Design review of a nanobody against a Ligilactobacillus salivarius carrier-like protein

A leucine projects from a loop at this site, with a lysine and an arginine close by on either side. The target is the putative Se/S carrier protein-like domain-containing protein of Ligilactobacillus salivarius, and the binder is a nanobody. All structures and outcomes here came from prediction rather than measurement, and real binding may differ.

Target sequence: MKKQPFTMIVFNSTHAAIEASEILKNNKQVNRIVNTPGKIENGCGLSIYVNDTNIDKITEPIQSFFDDKKVKAIYSGEKEGLSRSYTLVKEI

Starting nanobody: QVQLQESGGGLVQAGGSLRLSCAASGTKLGFDSVGWYRQAPGKQREWVAGIDTEGDTYYADFVKGRFTISRDNAKNTVFLQMNSLKPEDTAVYYCNRVDNDDLSPGGPWGKGTQVTVSS

Here is the predicted structure of the unmutated complex.
């Protein structure tokens, strides 16, 4: 199976993830909301999954979410089939 | 809070078809990878098929092109279309979220839906 890189943005609340997803969509950034994987987060939560590795470009429209501490972390990752691996890039 | 309900099982003759449904409440099924599993009497539960959050699909080798997994996000439902059914497909079928690299279930099992294939 092909390995495909992605970016994941972990949020502190469901409302923040939903709002950020809409902002990114309005800025033409294809993204999807996913449940935060149990192996990177202990509680229930939402994250944004993006098939792009340009983190600065992805996060620029939602920079206020970082300033307001609505983002918890950014991971880079690789997809292979149903498997995902995650590497912490930044903790907020 | 998160509840998955399986339906669509039944009794069918070999060579027949069934369409199973996995309906969710308390979550959006598009937020997780979702898998179908099955358990025949006296056997361990085994993974059958999966669909990830991007919509890519994956199948166990024994499926051999006979089953198709799909998702309808508007209905918050995942389906398993089962064609060319064989008596060895007889089992209780379950859906669950898929977690981690080992295809382990991401949540508690539901009651499942019985599929019985007569020869």
């Amino acid at each position: 199976m092909k390995k495909q890189p992605f970016t994941m943005i972990v949020f502190n609340s469901t409302h923040a993830a939903i709002e950020a997803s809409e902002i990114l969509k309005n800025n033409k950034q294809v993204n999807r909301i996913v449940n935060t994987p149990g192996k990177i987060e202990n509680g229930c939560g939402l994250s944004i999954y993006v098939n792009d590795t340009n983190i600065d470009k992805i996060t620029e429209p939602i920079q206020s979410f970082f300033d307001d501490k609505k983002v918890k972390a950014i991971y880079s990752g690789e997809k292979e089939g149903l498997s995902r691996s995650y590497t912490l890039v930044k903790e907020i | 809070q998160v509840q998955l309900q399986e339906s669509g099982g039944g009794l069918v003759q070999a060579g027949g078809s069934l369409r199973l449904s996995c309906a969710a409440s308390g979550t959006k099924l598009g937020f997780d990878s979702v898998g179908w599993y099955r358990q025949a009497p006296g056997k361990q539960r085994e993974w059958v098929a999966g669909i990830d959050t991007e919509g890519d699909t994956y199948y166990a080798d024994f499926v051999k092109g006979r089953f198709t997994i799909s998702r309808d996000n508007a209905k918050n439902t995942v389906f398993l279309q089962m064609n060319s059914l064989k008596p060895e497909d007889t089992a209780v079928y379950y859906c669950n979220r898929v977690d981690n690299d080992d295809l382990s279930p991401g949540g508690p099992w539901g009651k499942g839906t019985q599929v019985t294939v007569s020869s």

Numbering runs sequentially along each chain rather than by an antibody scheme. Every mutation was made in the binder, on the running best.

Ser33Asp, in CDR1, was predicted to boost binding. The serine had only grazed the target's Leu82 and Arg84, whereas the aspartate rested against the leucine and formed a salt bridge with the arginine, which the binder's Asp52 gave up. A well-placed negative charge probably helped, as may new hydrogen bonds from Thr27 to target Asn35 and from Thr53 to target Arg32. This mutant became the running best.

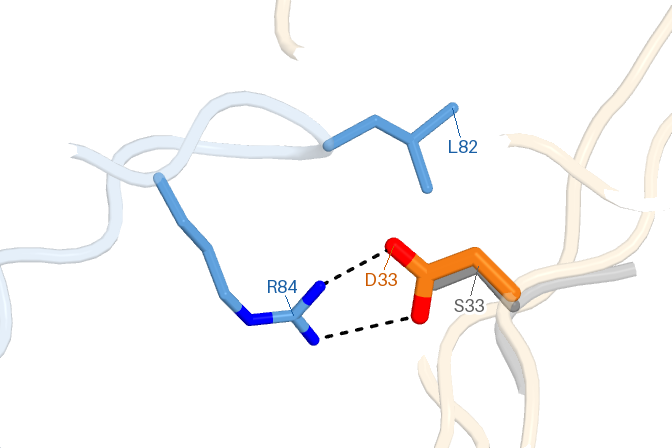
Ser33Asp beside target Leu82 and Arg84, with the old side chain gray, the new one orange and target residues blue. Each close-up shows one of several predicted models, with close polar atoms joined by dashes; the text counts only contacts that most of the models share.

Asp32Glu + Glu54Ile + Asp99Tyr, one mutation in each CDR, was a far poorer predicted binder. Asp32 had hydrogen-bonded to target Asn35, Glu54 to target Asn51 and Asp99 to the backbone of target Gly38. Glu54 had also formed a salt bridge with target Arg32, which isoleucine cannot do. The mutant could not be placed reliably on the target, so its contacts were unknown and no single mutation could be blamed.

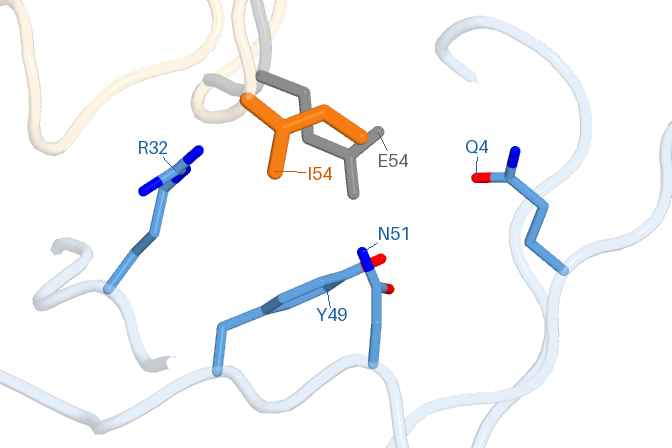
Glu54Ile with target Gln4, Arg32, Tyr49 and Asn51.

Thr53Leu, in CDR2, was predicted to be tolerated, with no real gain. Leucine lost threonine's hydrogen bond to target Arg32 but stayed against target Val34 and reached Tyr49 and Arg84. The wider packing may have offset the lost bond. The running best kept threonine.

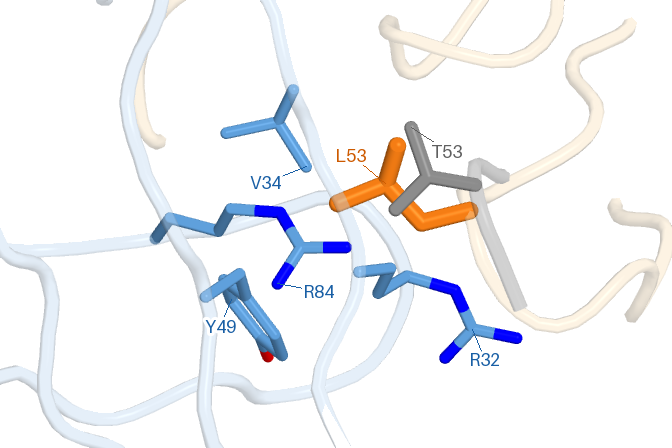
Thr53Leu among target Arg32, Val34, Tyr49 and Arg84.

Asn100Asp + Asp102Gly, in CDR3, outperformed the running best in silico and replaced it. Asn100 had scarcely reached target Leu82. Asp100 lay against the target's Lys39 and Tyr86, hydrogen-bonded to Tyr86 and Ser83, and engaged Arg84 through both a backbone pairing and a salt bridge. Position 102 made little contact either way, though glycine may have let the loop settle. The two contributions were not separated.

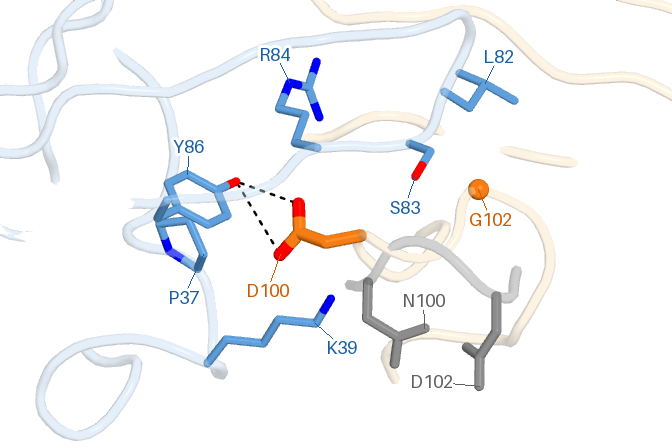
Asn100Asp + Asp102Gly near target Lys39, Ser83, Arg84 and Tyr86.

Phe31Tyr + Thr53Phe + Gly107Ser was expected to reduce affinity and was dropped. In CDR1, Tyr31 reproduced phenylalanine's contacts with the target's Ile33, Val34, Asn35 and Leu46, while Ser107 in CDR3 stayed clear of the target. Phe53 added contacts with target Tyr49 and Arg84, but its neighbor Glu54 lost the salt bridge to target Arg32, a possible cost.

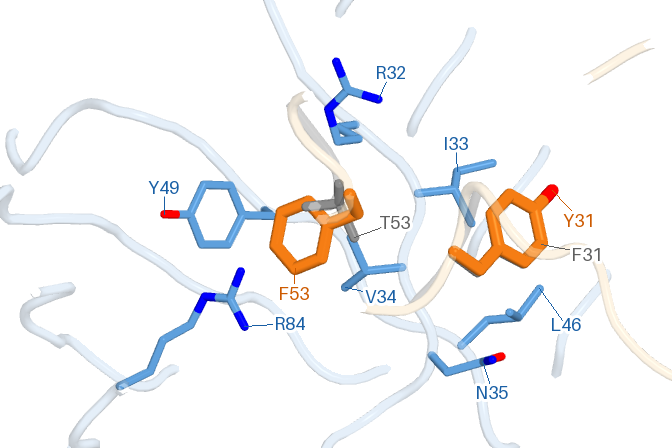
Phe31Tyr and Thr53Phe with target residues including Arg32, Val34, Leu46 and Tyr49.

With Thr53Ala alone, predicted binding diminished sharply. Alanine still touched target Arg32 but lost both the hydrogen bond and the contact with target Val34. Since leucine had done without that bond, too little bulk against the valine was the likelier cause.

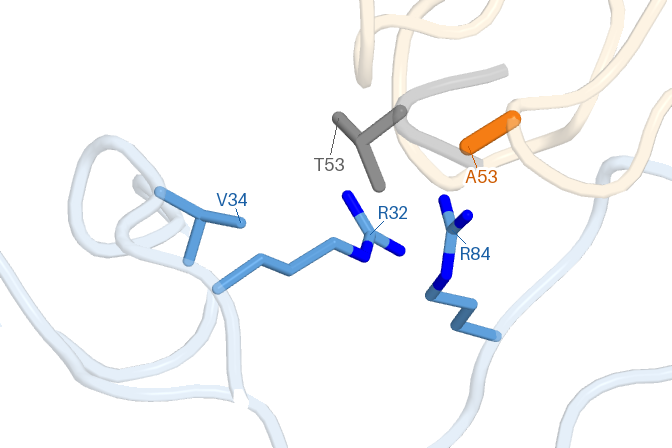
Thr53Ala facing target Arg32, Val34 and Arg84.

Gly30Asp + Thr53Phe + Gly107Ser underperformed in silico. Asp30, in CDR1, only brushed the target's Arg32 and Ile33, and Ser107 made no lasting contact. Phe53 again spread toward target Tyr49 and Arg84, while Glu54 left target Arg32 for Tyr49. That shift may have hurt, but it did not identify the mutation responsible.

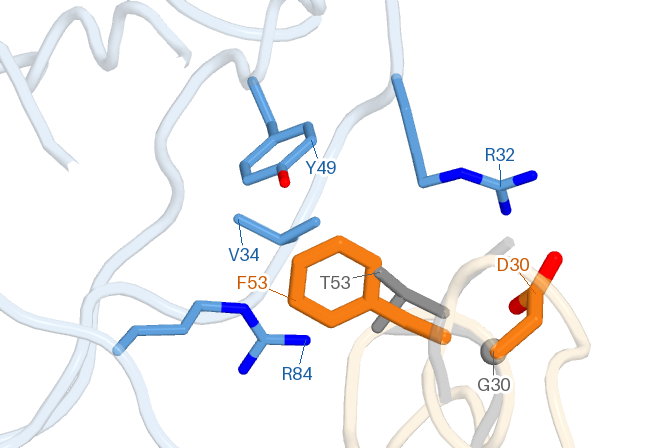
Thr53Phe and Gly30Asp with target Arg32, Val34, Tyr49 and Arg84.

Gly30Asp + Phe31Tyr + Val34Ile, all in CDR1, was expected to enhance affinity and became the running best. The contacts did not explain why. Asp30 skimmed target Ile33 as glycine had, Tyr31 kept phenylalanine's partners, and the binder's Ile34 stayed off the target. Asp100 even lost its salt bridge to target Arg84. Better support for the loop's shape was one possibility.

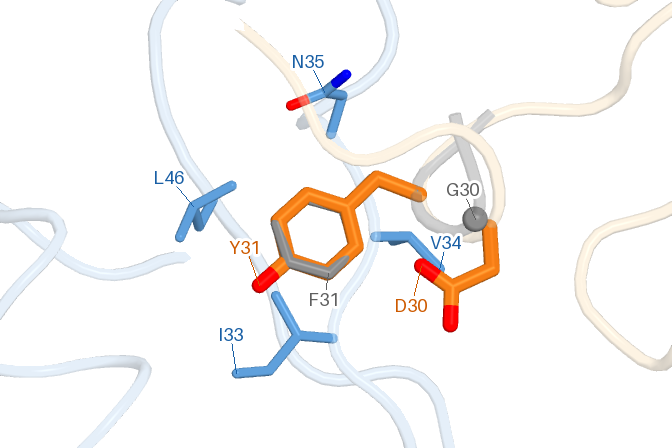
Phe31Tyr and Gly30Asp beside target Ile33, Val34, Asn35 and Leu46.

Thr53Phe + Asp99Leu left predicted binding about level and was not kept. Position 99, in CDR3, hardly met target Leu82 with either side chain. Phe53 gained packing against the target's Arg32, Tyr49 and Arg84, and Glu54 traded its salt bridge with target Arg32 for a hydrogen bond to Tyr49. These changes apparently balanced.

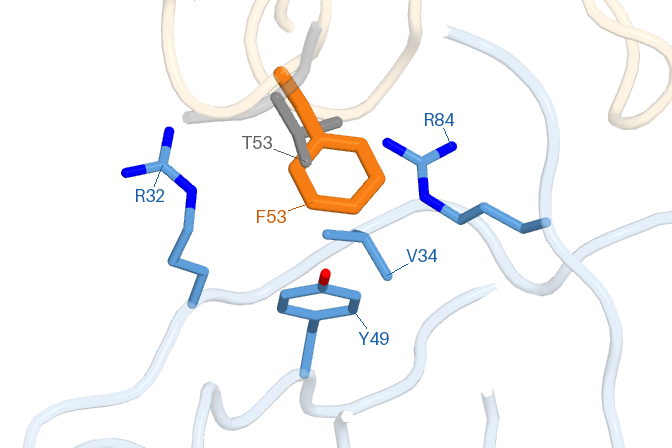
Thr53Phe against target Arg32, Val34, Tyr49 and Arg84.

Asp32Glu + Tyr58Val + Gly102Tyr was predicted to be severely damaging. Glu32 preserved the hydrogen bond to target Asn35, and Tyr102 leaned on target Leu82. In CDR2, Val58 still reached that leucine but lost tyrosine's hydrogen bond to target Lys79 and its contact with Gly81. CDR1 loosened too, with Thr27 and Tyr31 losing contacts to target Asn35, and Asp33 to Leu82. Removing the ring at 58 was a plausible cause, though not isolated.

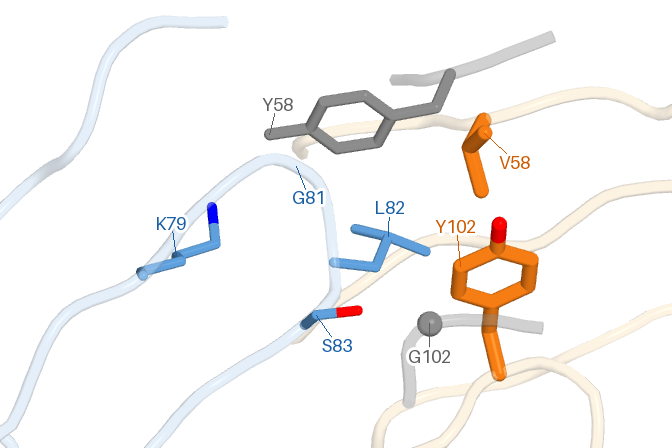
Tyr58Val and Gly102Tyr around target Lys79, Gly81, Leu82 and Ser83.

Thr53Phe + Gly107Ser was predicted to be neutral, and the running best stood. Phe53 made its broader contacts and Ser107 made none. Glu54 lost its hold on target Arg32, which now lay near the binder's like-charged Arg71. This pair had appeared in two poorer mutants on the earlier background, so its effect seemed to depend on the accompanying residues.

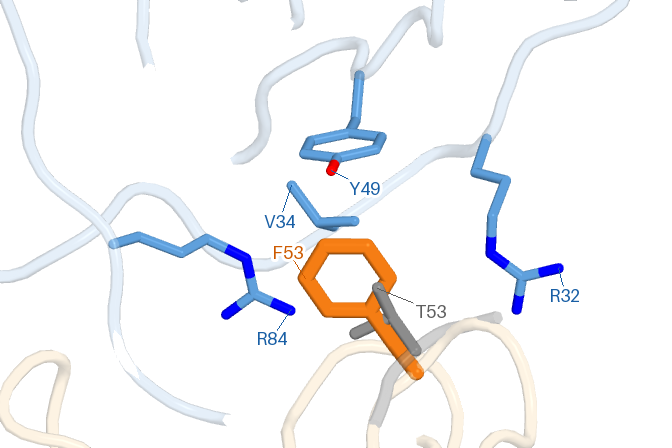
Thr53Phe shown with target Arg32, Val34, Tyr49 and Arg84.

Tyr58Arg underperformed by a wide margin in silico. Like valine, arginine kept contact with target Leu82 but lost Lys79 and Gly81, and the same CDR1 contacts disappeared. New salt bridges from Glu54 and Asp56 to target Lys79 did not compensate. This single mutation suggested that the tyrosine seats the binder on the target loop, with effects across the interface.

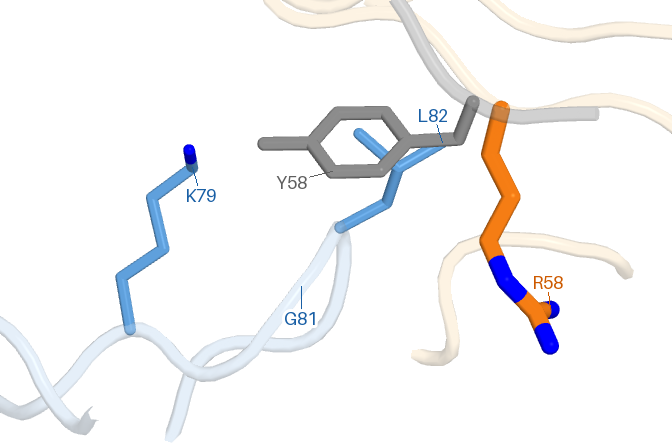
Tyr58Arg beside target Lys79, Gly81 and Leu82.

Tyr31Phe + Asp32Tyr + Ile34Val, which undid two retained CDR1 mutations, was a poorer predicted binder. Contact with target Asn35 thinned: Tyr32 touched it without aspartate's hydrogen bond, Thr27 lost its bond, and Phe31 kept only the backbone pairing with it. Position 34 remained off the interface. The weaker grip on the asparagine may have outweighed Asp100's regained salt bridge to target Arg84.

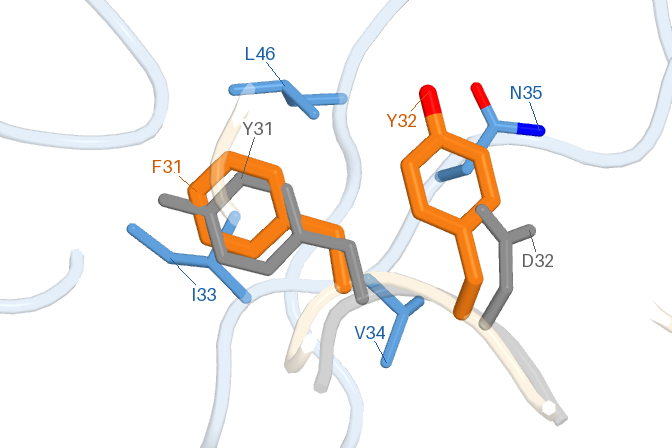
Tyr31Phe and Asp32Tyr with target Ile33, Val34, Asn35 and Leu46.

Thr53Phe by itself made no clear difference to expected affinity and was not adopted. The ring covered target Val34, Tyr49 and Arg84, and its backbone hydrogen-bonded to target Arg32. Glu54 again lost its salt bridge, and the binder's Arg71 approached target Arg32. Extra packing seemed to come at an electrostatic price.

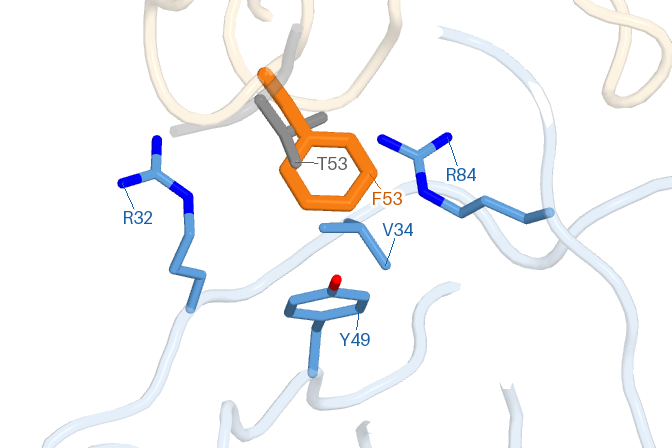
Thr53Phe alone among target Arg32, Val34, Tyr49 and Arg84.

Asp100Lys was predicted to diminish binding. Lysine kept the backbone pairing with target Arg84 and added contact with Pro37, but lost the hydrogen bond to Tyr86. It also put a positive charge near the target's Lys39 and Arg84, which was probably unfavorable.

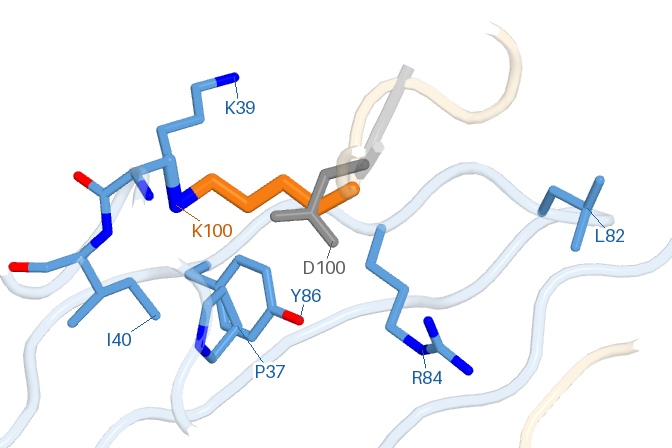
Asp100Lys near target Pro37, Lys39, Arg84 and Tyr86.

Tyr31Leu + Asp100Glu + Gly102Gln was expected to reduce affinity. Leu31 no longer reached target Leu46. Glu100 kept the hydrogen bond to target Tyr86 and formed a salt bridge with Arg84, but gave up the backbone pairing and the Lys39 contact, while Gln102 stayed peripheral. Hydrogen bonds from Thr27 to target Asn35 and from Asp101 to target Ser83 also went. Keeping the charge at 100 was not enough in this combination.

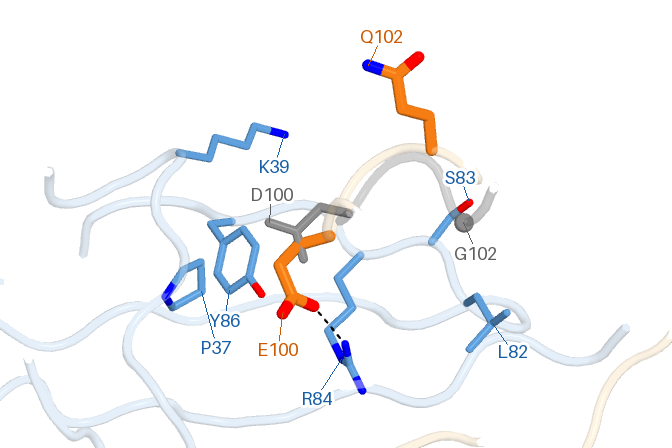
Asp100Glu and Gly102Gln near target Lys39, Ser83, Arg84 and Tyr86.

Asp99Ala + Asp100Leu was predicted to be highly damaging. Ala99 made no lasting contact. Leu100 left the target's Lys39 and Tyr86 for Val34, Pro37 and Arg84, and Asp101 lost its hydrogen bond to target Ser83. Because an earlier mutant had tolerated losing Asp99, the loss of the polar anchor at 100 was the likelier cause.

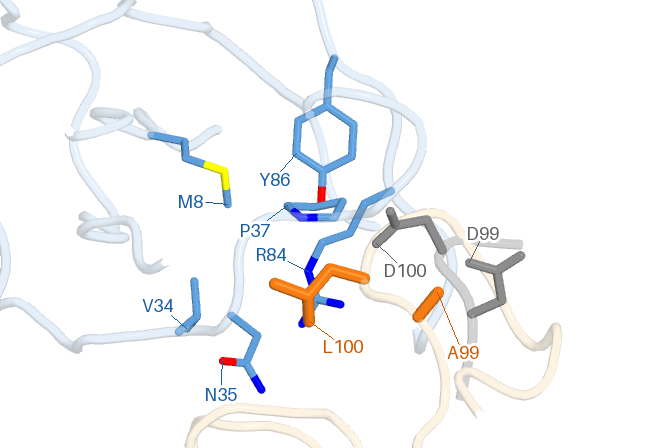
Asp100Leu and Asp99Ala, with the old binder overlaid on the new pose, near target Val34, Pro37, Arg84 and Tyr86.

The best design overall carried Gly30Asp + Phe31Tyr + Ser33Asp + Val34Ile + Asn100Asp + Asp102Gly. It was a far better predicted binder than the start, with a confidently modelled interface.

Final nanobody: QVQLQESGGGLVQAGGSLRLSCAASGTKLDYDDIGWYRQAPGKQREWVAGIDTEGDTYYADFVKGRFTISRDNAKNTVFLQMNSLKPEDTAVYYCNRVDDDGLSPGGPWGKGTQVTVSS

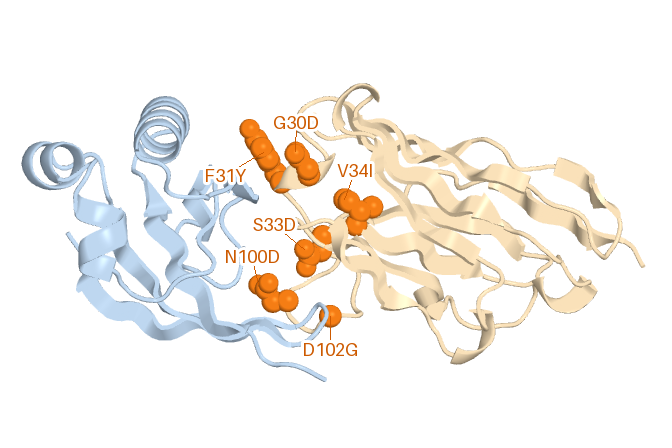
The final complex, with the target pale blue, the binder pale orange and the side chains that differ from the start as orange spheres.

The predictions favor a binder that meets this target's basic residues with acids and covers its hydrophobic patches closely. Around target Leu82, they favor Tyr58, which also engages Gly81 and Lys79, alongside framework Trp47 and an Asp33 that pairs with target Arg84. Asp52 and Glu54 complement the target's Lys79 and Arg32. Position 53 needs enough bulk to reach target Val34, and threonine suffices, with leucine and phenylalanine adding nothing overall.

An aromatic ring at 31 suits the target's Ile33, Val34 and Leu46, with Thr27 and Asp32 hydrogen-bonding to target Asn35, although the evidence at 31 and 32 came only from combined mutations. In CDR3, aspartate at 100 is preferred, bonding to target Tyr86 and pairing with the backbone of Arg84. The predictions argue against alanine at 53, replacing Tyr58 and a positive charge at 100, and less directly against a hydrophobic residue at 100 or changes that loosen the hold on target Asn35.